The starting design is a nanobody that sits against its target, a GNAT family N-acetyltransferase, mainly through CDR1 and CDR3. Every structure here, and every verdict on binding, comes from computation rather than measurement.

Target: MAGENASGSGRDERDGDNRASDERDGPDPRVRPGRTADADRIRELQSHLRQPSPDLLEYGLAVGAAQVSVADGRVVGYLLPVDAPNRPGVHVAELVVAPAFRREGRARGLLRAAIADADGPVTLQAHPDNDAALALYESLGFEVVERRPDAYADGDALVLRLG

Starting nanobody: EVQLVESGGGLVQAGGSLGLSCSASGLLVFAYPTGWYRQAPGKQREFVARISSSGSITYADTVKGRFTISRDNAKNTVYLQMNSLKPEDTAVYYCSSIDWLGEQYWGQGTLVTVSS

Computed backbone of the complex, before any changes:
């Protein structure tokens, strides 16, 4: 899953000036906290994940931790974080943007919201073959810290950390 | 602070059944791989069963078909139902969870003794 900036043209549809890193790095107005009313739509989006965690959705909405990306009043992406045990920090357990809405910077916006809310390091897991997601994560400053054998049904996972 | 507290151990005759519980605080059992290990007297601790955050379950070959792992998210608890118990199942059973940075958390253990 790749953000708009990871696809790398010289044009930015947000049409900011070249100091646009402040605008690109600022809060994404398309992102808001998830609500219980979003649950059915988020379940539809979970179908895009290799290993969805349905139990996390109910929890993340109940505690107000989920973030969603909205287009024309409709949820088109989401992020489910889980707090790190015994220490500051969060793990991004799920991150999805609907295919028709990819390359619009929505995953980046969701990640920036989670990073802004975090009280410590942010971690996530990625498939090594997902070059677009890895490029996005590296552009945000994430570094690979571990390779876990057979963490996915179809192979290894990379663990990445920011902070 | 993470705490994992096992209960349900005891003495049982071979062929019998016993259910173990692992109550967690400070972490969510459905967010991290959580499961069971055991250590028999004089032996190394060995894997028994695990349930992942996605709900995928893995068993050690020595317990497949006899043991069942499950979880109750509302109680933040993982269970191990042990059927058709053998004297070789005698061990201290430990609940364990591992976070996304690789830190492993352990309970204090509960003793299961299977008499012949």
């Amino acid at each position: 899953m790749a953000g708009e900036n990871a696809s790398g043209s010289g044009r930015d549809e947000r049409d900011g000036d070249n100091r646009a890193s402040d605008e690109r790095d600022g809060p994404d107005p398309r992102v808001r906290p998830g609500r219980t009313a979003d649950a059915d739509r988020i379940r539809e989006l979970q179908s895009h994940l290799r290993q969805p965690s349905p139990d996390l959705l109910e929890y993340g909405l109940a505690v107000g931790a989920a973030q969603v990306s909205v287009a024309d009043g409709r949820v088109v992406g989401y992020l489910l974080p889980v707090d790190a045990p015994n220490r500051p920090g969060v793990h991004v357990a799920e991150l999805v943007v609907a295919p028709a809405f990819r390359r619009e910077g929505r995953a980046r916006g969701l990640l920036r919201a989670a990073i802004a809310d975090a009280d410590g390091p942010v971690t996530l897991q990625a498939h090594p073959d997902n070059d677009a997601a890895l490029a996005l994560y590296e552009s945000l400053g994430f570094e690979v810290v571990e390779r876990r054998p057979d963490a996915y049904a179809d192979g290894d996972a990379l663990v990445l950390r920011l902070g | 602070e993470v705490q994992l507290v096992e209960s349900g151990g005891g003495l049982v005759q071979a062929g019998g059944s016993l259910g173990l519980s692992c109550s967690a605080s400070g972490l969510l059992v459905f967010a991290y791989p959580t499961g069971w290990y055991r250590q028999a007297p004089g032996k190394q601790r060995e894997f028994v069963a695990r349930i992942s955050s996605s709900g995928s379950i893995t068993y050690a070959d020595t317990v497949k078909g006899r043991f069942t792992i499950s979880r109750d998210n509302a109680k933040n608890t993982v269970y191990l139902q042990m059927n058709s118990l053998k004297p070789e199942d005698t061990a201290v059973y430990y609940c364990s969870s591992i976070d996304w940075l690789g830190e492993q958390y352990w309970g204090q253990g509960t003793l299961v003794t299977v008499s012949s």

Numbering runs sequentially along each chain, not by an antibody scheme. CDR1 lies across a target helix carrying D55, L56 and Y59 and reaches target V82 and P85. CDR3 meets the target loop around R87 and the strands bearing H91, T123 and R148. All mutations are in the nanobody, and each mutant is compared with the parent sequence, the best design up to that point.

Q: In CDR1, L28 rests on target Y59, and F30 on target D55, L56 and Y59. Does L28P/F30E compromise predicted binding?

A: Yes, severely, and the mutant cannot be placed reliably. Proline restricts the backbone and glutamate would bring negative charge near target D55, so either could be responsible.

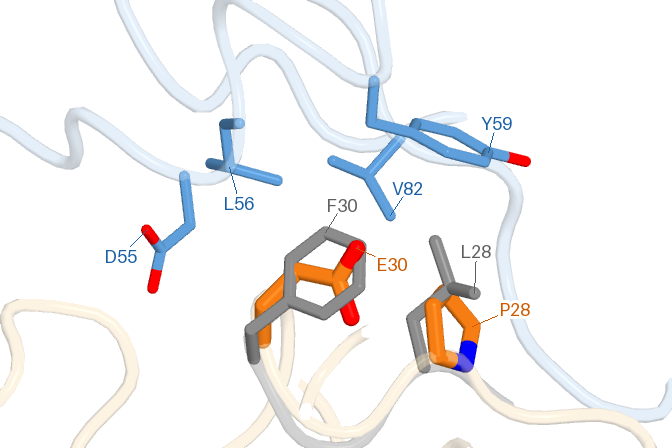
L28P/F30E laid onto the parent pose near target D55, L56 and Y59, with old side chains gray, new ones orange and target residues blue. Only one of the repeated predictions is pictured each time, with dashes for its possible hydrogen bonds; the discussion ignores those that don't recur across predictions.

Q: F30 covers that helix, while L101 in CDR3 touches target R87 and T123. Should F30W/L101I be avoided?

A: Yes, predicted binding drops, and the pose is uncertain. Both side chains stay hydrophobic, so shape may be the problem: tryptophan is bulkier, and isoleucine branches closer to the backbone.

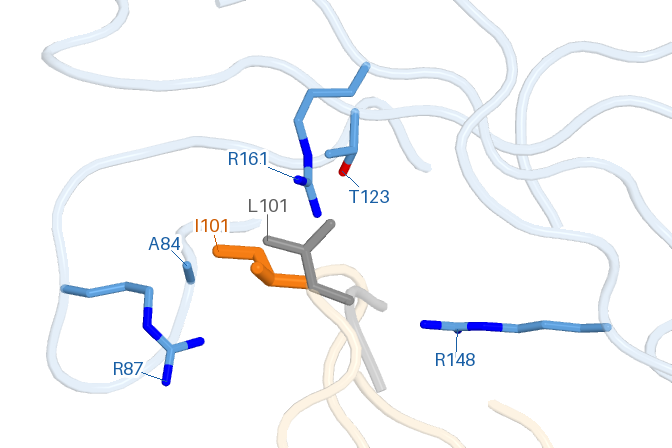
L101I near target A84, R87 and T123.

Q: D99 in CDR3 touches target P85 and forms a salt bridge with target R87. How does F30M/D99Y, which also changes the helix contact, affect affinity?

A: It probably lowers it a great deal, and no dependable pose emerges. Tyrosine cannot form that salt bridge, a plausible cause, though F30M may contribute.

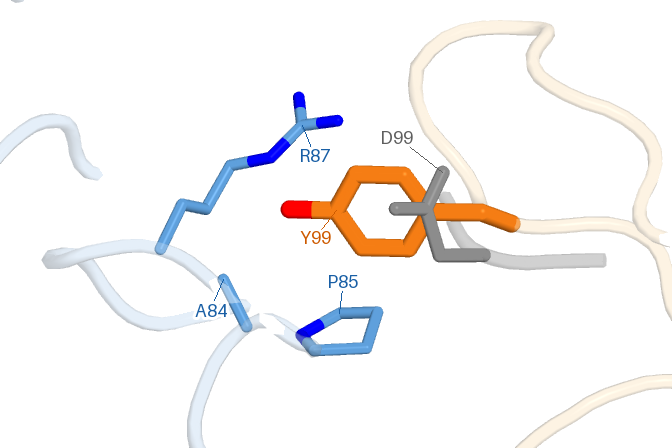
D99Y beside target P85 and R87.

Q: Y32 in CDR1 lies against target V82 and P85 and hydrogen-bonds to the backbone of target D83. Does F30Y/Y32F/D99I, which alters the helix contact and salt bridge too, leave binding unchanged?

A: No, predicted binding falls sharply and the placement is unreliable. Losing both the Y32 hydroxyl and the D99 charge may remove two polar anchors at once.

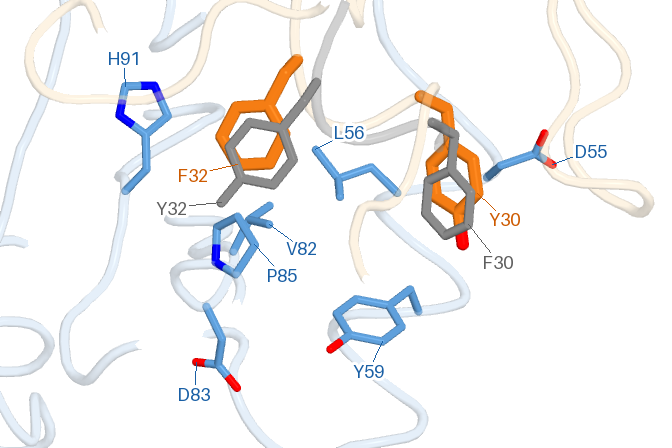
F30Y and Y32F with target D55, Y59, V82 and D83.

Q: In CDR3, W100 rests on and hydrogen-bonds to target H91, while E103 pairs with target R87. Is W100F/E103Q tolerated without loss of affinity?

A: Yes, and predicted affinity even improves, making this the parent sequence. F100 keeps the H91 contact without the hydrogen bond and retains a backbone bond to target R148. Q103 only grazes R87. The lost polar interactions appear dispensable, but the contacts don't explain the gain.

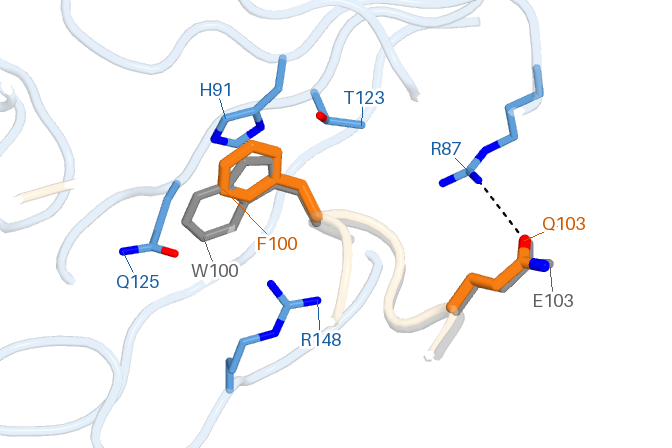
W100F/E103Q with target R87, H91 and R148.

Q: L101 touches target R87 and T123. If L101F were made, would binding suffer?

A: No, it is predicted to improve, and the mutation is kept. F101 contacts target A84, R87, G89, V90, H91, P121 and T123, and gains a backbone hydrogen bond to R87. The flat ring probably fills this recess between loop and strands better than leucine does. Elsewhere, nanobody I98 reaches target R148, while framework R71 loses its salt bridge to target D55.

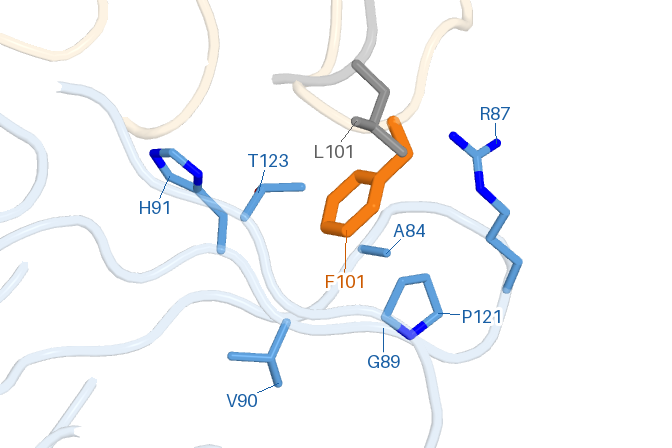
L101F among target A84, V90, H91, P121 and T123.

Q: G26 in CDR1 brushes target P85 and N86, and D99 pairs with target R87. Does G26T/D99G compromise binding?

A: Yes, the prediction is far worse, with no trustworthy pose. Again the D99 salt bridge cannot form, although replacing flexible G26 could also strain CDR1.

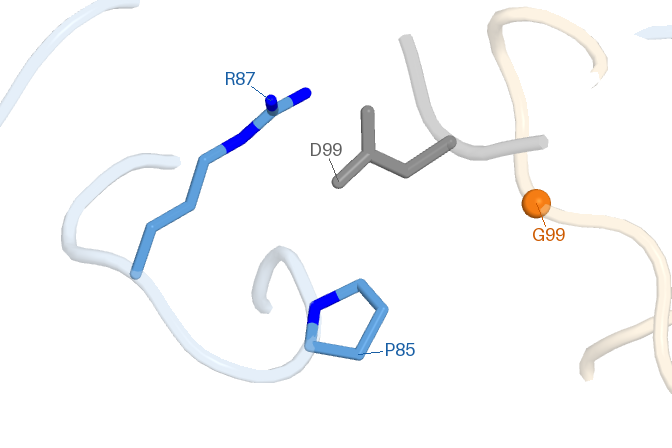
D99G beside target P85 and R87.

Q: P33 in CDR1 grazes target R148. In CDR2, S56 skims target Q51 and D150 to A153, and T58 touches target D150. Should P33E/S56D/T58D be avoided?

A: As a set, yes: predicted binding drops. The pose shifts, E33 and D58 find no lasting partner, and D56 only brushes Q51. Added negative charge near target D150, or losing the proline's rigidity, might be the cause.

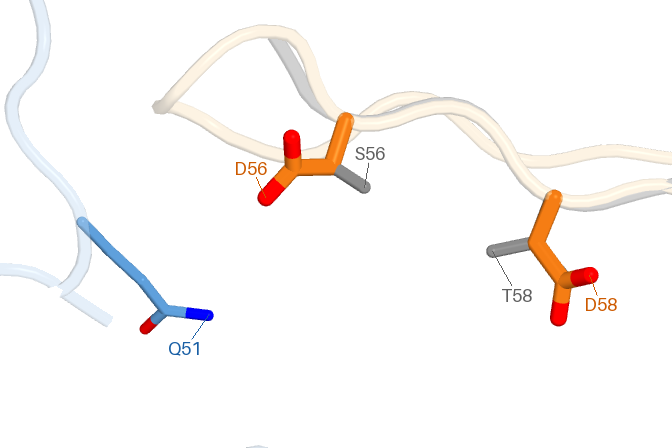
S56D and T58D near target Q51, with the old nanobody laid onto the new pose.

Q: Y32 holds target V82, D83 and P85, and F101 fills the recess by target V90 and P121. How does Y32E/F101Y change affinity?

A: It probably lowers it greatly. E32 loses the D83 bond and hardly reaches V82 or P85. Y101 keeps only target A84, R87 and T123. Glutamate likely suits a nonpolar surface poorly, and the recess may not accommodate an extra hydroxyl.

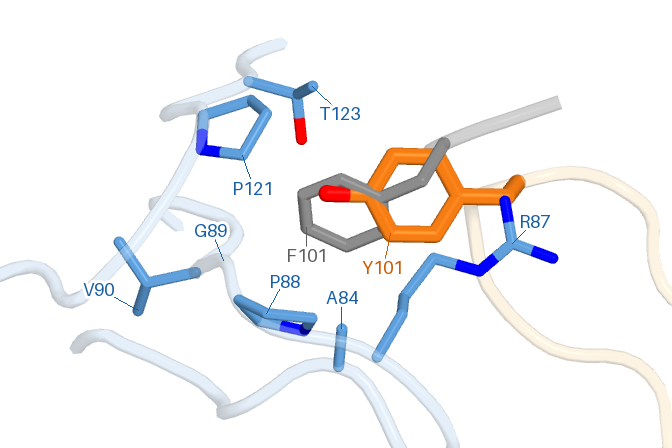
F101Y with target A84, R87, V90 and T123.

Q: In CDR2, S52 brushes target A151, and S56 skims target Q51 and D150 to A153. Does S52I/S56D leave binding unchanged?

A: No, predicted binding goes up, and this becomes the parent sequence. I52 grazes Q51, D56 takes over hydrogen bonding to Q51 from nanobody S54, and the R71 salt bridge to target D55 returns. Those polar contacts may help. S56D also appeared in a weaker mutant, so the accompanying changes evidently matter.

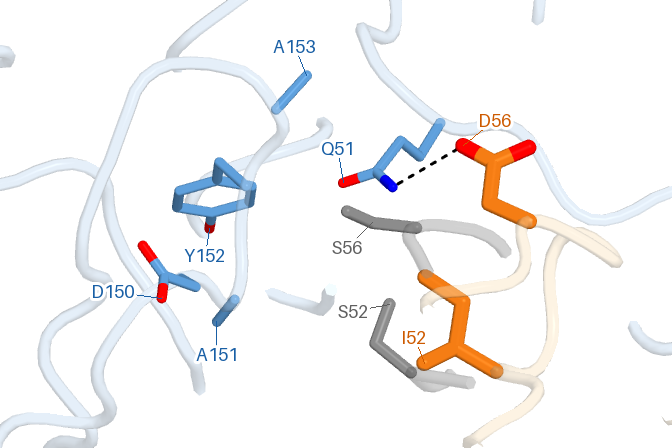
S52I/S56D with target Q51, D150 and A151.

Q: Y32 sets its ring against target V82 and P85 and bonds to the target's D83 backbone. Is Y32A tolerated without loss of affinity?

A: No, much of the predicted affinity is lost, and the pose becomes uncertain. This lone mutation shows that the tyrosine matters, probably by supplying both a nonpolar face and a hydrogen bond.

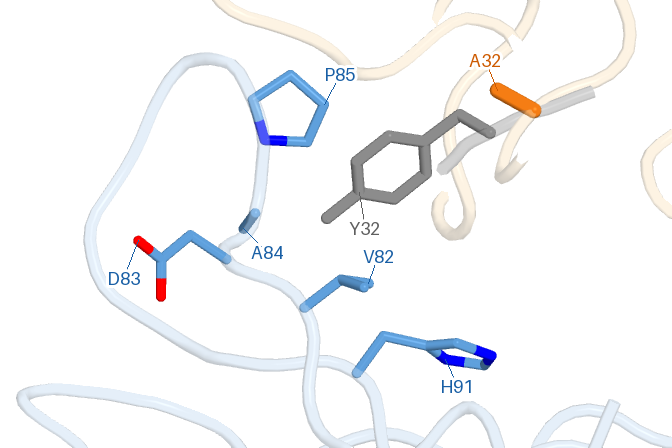
Y32A beside target V82, D83 and P85.

Q: G26 is close to target P85 and N86, Y32 bonds to target D83, and F100 touches target M1, H91, Q125, R148 and V159. If G26A/Y32F/F100T were made, would binding suffer?

A: Yes, badly, according to the prediction, which offers no firm pose. Threonine is probably too small to cover the F100 site, but the missing hydroxyl and lost glycine are also candidates.

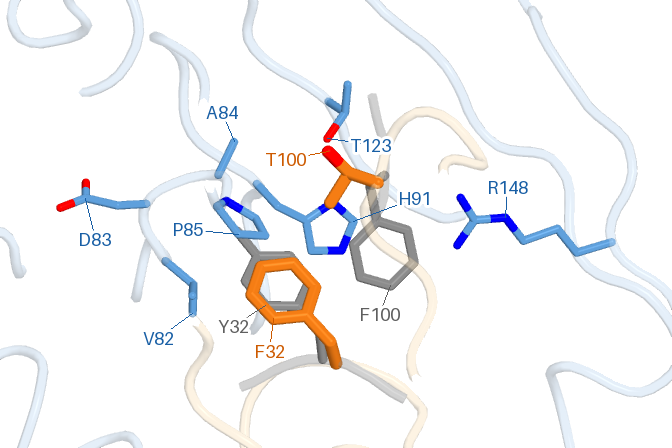
Y32F and F100T with target D83, P85, H91 and R148.

Q: F30 now touches target D55 and Y59, T58 has no regular partner, and I98 in CDR3 leans on target R148. Does F30I/T58D/I98K compromise binding?

A: No, it's a predicted improvement, and all three mutations carry forward. I30 nestles against target L56 and Y59, while D58 makes no lasting contact. K98 still touches R148, despite their like charges, and adds a salt bridge to target E146. That bridge and a compact fit on the helix are plausible contributors, though neither is isolated.

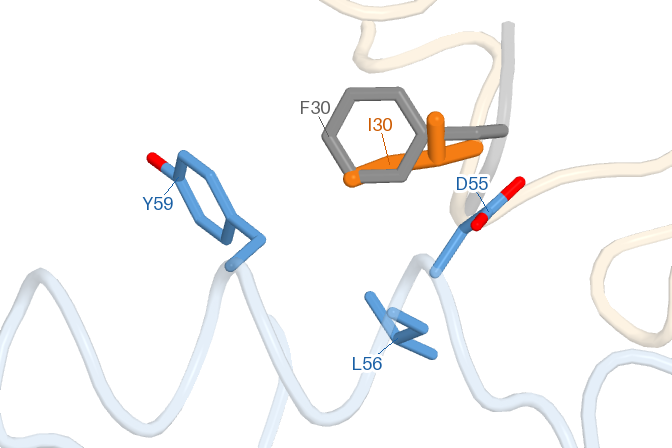
F30I with target D55, L56 and Y59.

Q: R50 in CDR2 has no consistent target contact, while F101 occupies the recess beside target R87. Should R50H/F101R be avoided?

A: Yes, predicted binding drops steeply. H50 remains unengaged, and R101 gives up the ring's contacts while placing positive charge near R87. Lost packing and repulsion are the likely reasons.

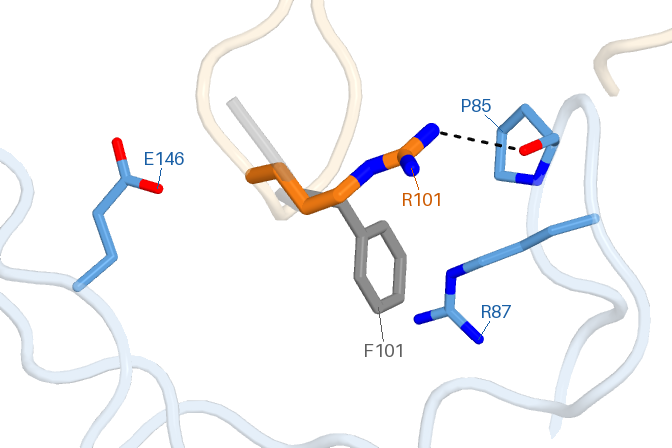
F101R near target P85, R87 and E146, with the old nanobody laid onto the new pose.

Q: I30 sits against target L56 and Y59, and I52 touches target M1. How does I30W/I52W change affinity?

A: It probably lowers it substantially. W30 touches target D55 and L56 but loses Y59, and W52 meets target R148 and A151. Nanobody S54 loses a backbone bond to target S53. The large rings may disturb how the loops settle.

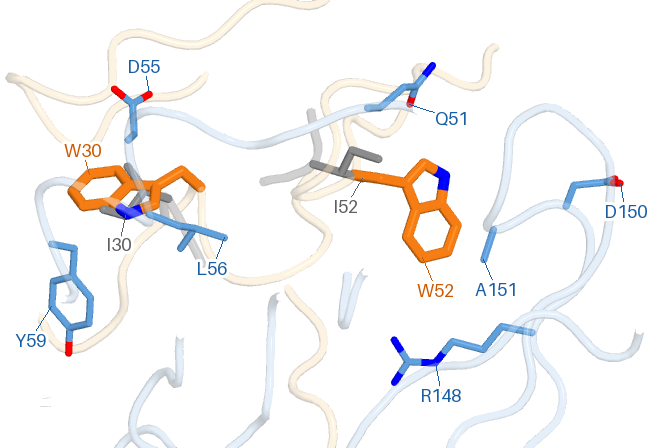
I30W/I52W with target D55, L56, R148 and A151.

Q: I30 contacts target L56 and Y59, and K98 pairs with target E146. Does I30F/K98E leave binding unchanged?

A: No, predicted binding goes down. F30 touches target D55, L56 and Y59, while E98 bridges to target R148 but sits near negatively charged E146. That trade may be unfavorable, although restoring phenylalanine could also contribute.

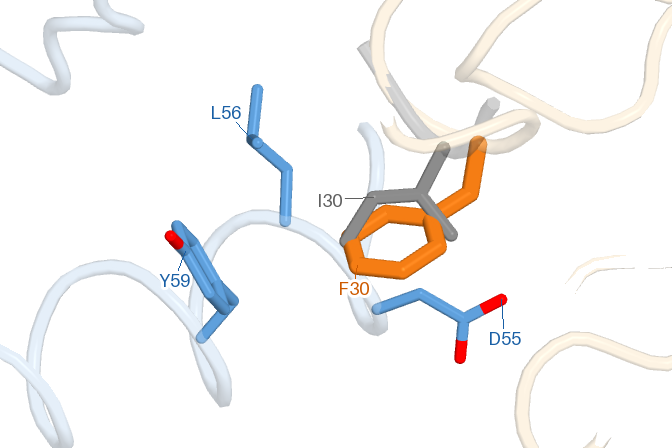
I30F with target D55, L56 and Y59.

The best design overall carries F30I/S52I/S56D/T58D/I98K/W100F/L101F/E103Q. It has a confidently modelled interface and is predicted to bind far better than the start.

Final nanobody: EVQLVESGGGLVQAGGSLGLSCSASGLLVIAYPTGWYRQAPGKQREFVARIISSGDIDYADTVKGRFTISRDNAKNTVYLQMNSLKPEDTAVYYCSSKDFFGQQYWGQGTLVTVSS

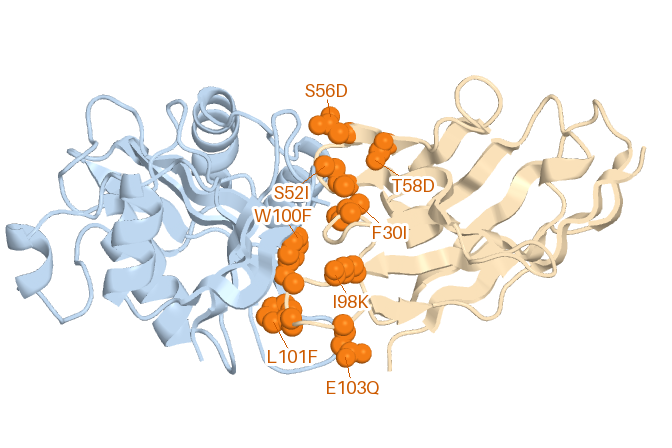
The final complex, with the target pale blue, the nanobody pale orange and side chains that differ from the start as orange spheres.

So what does this target want? The predictions most clearly favor two nanobody aromatics, each supported by a single mutation: Y32 against target V82, D83 and P85, and F101 in the recess by target V90, P121 and T123. They also favor F100 on target H91, and medium-sized hydrophobic side chains, L28 and I30, on the helix around target Y59. The preferred charges pair nanobody D99 with target R87, K98 with target E146, and R71 with target D55.

The predictions argue against shrinking Y32. With less certainty, since these changes came in combinations, they also discourage removing the Y32 hydroxyl or the D99 charge, replacing G26, placing tryptophan at 30 or 52, putting an acid at 30, 32 or 98, and adding a hydroxyl or positive charge at 101.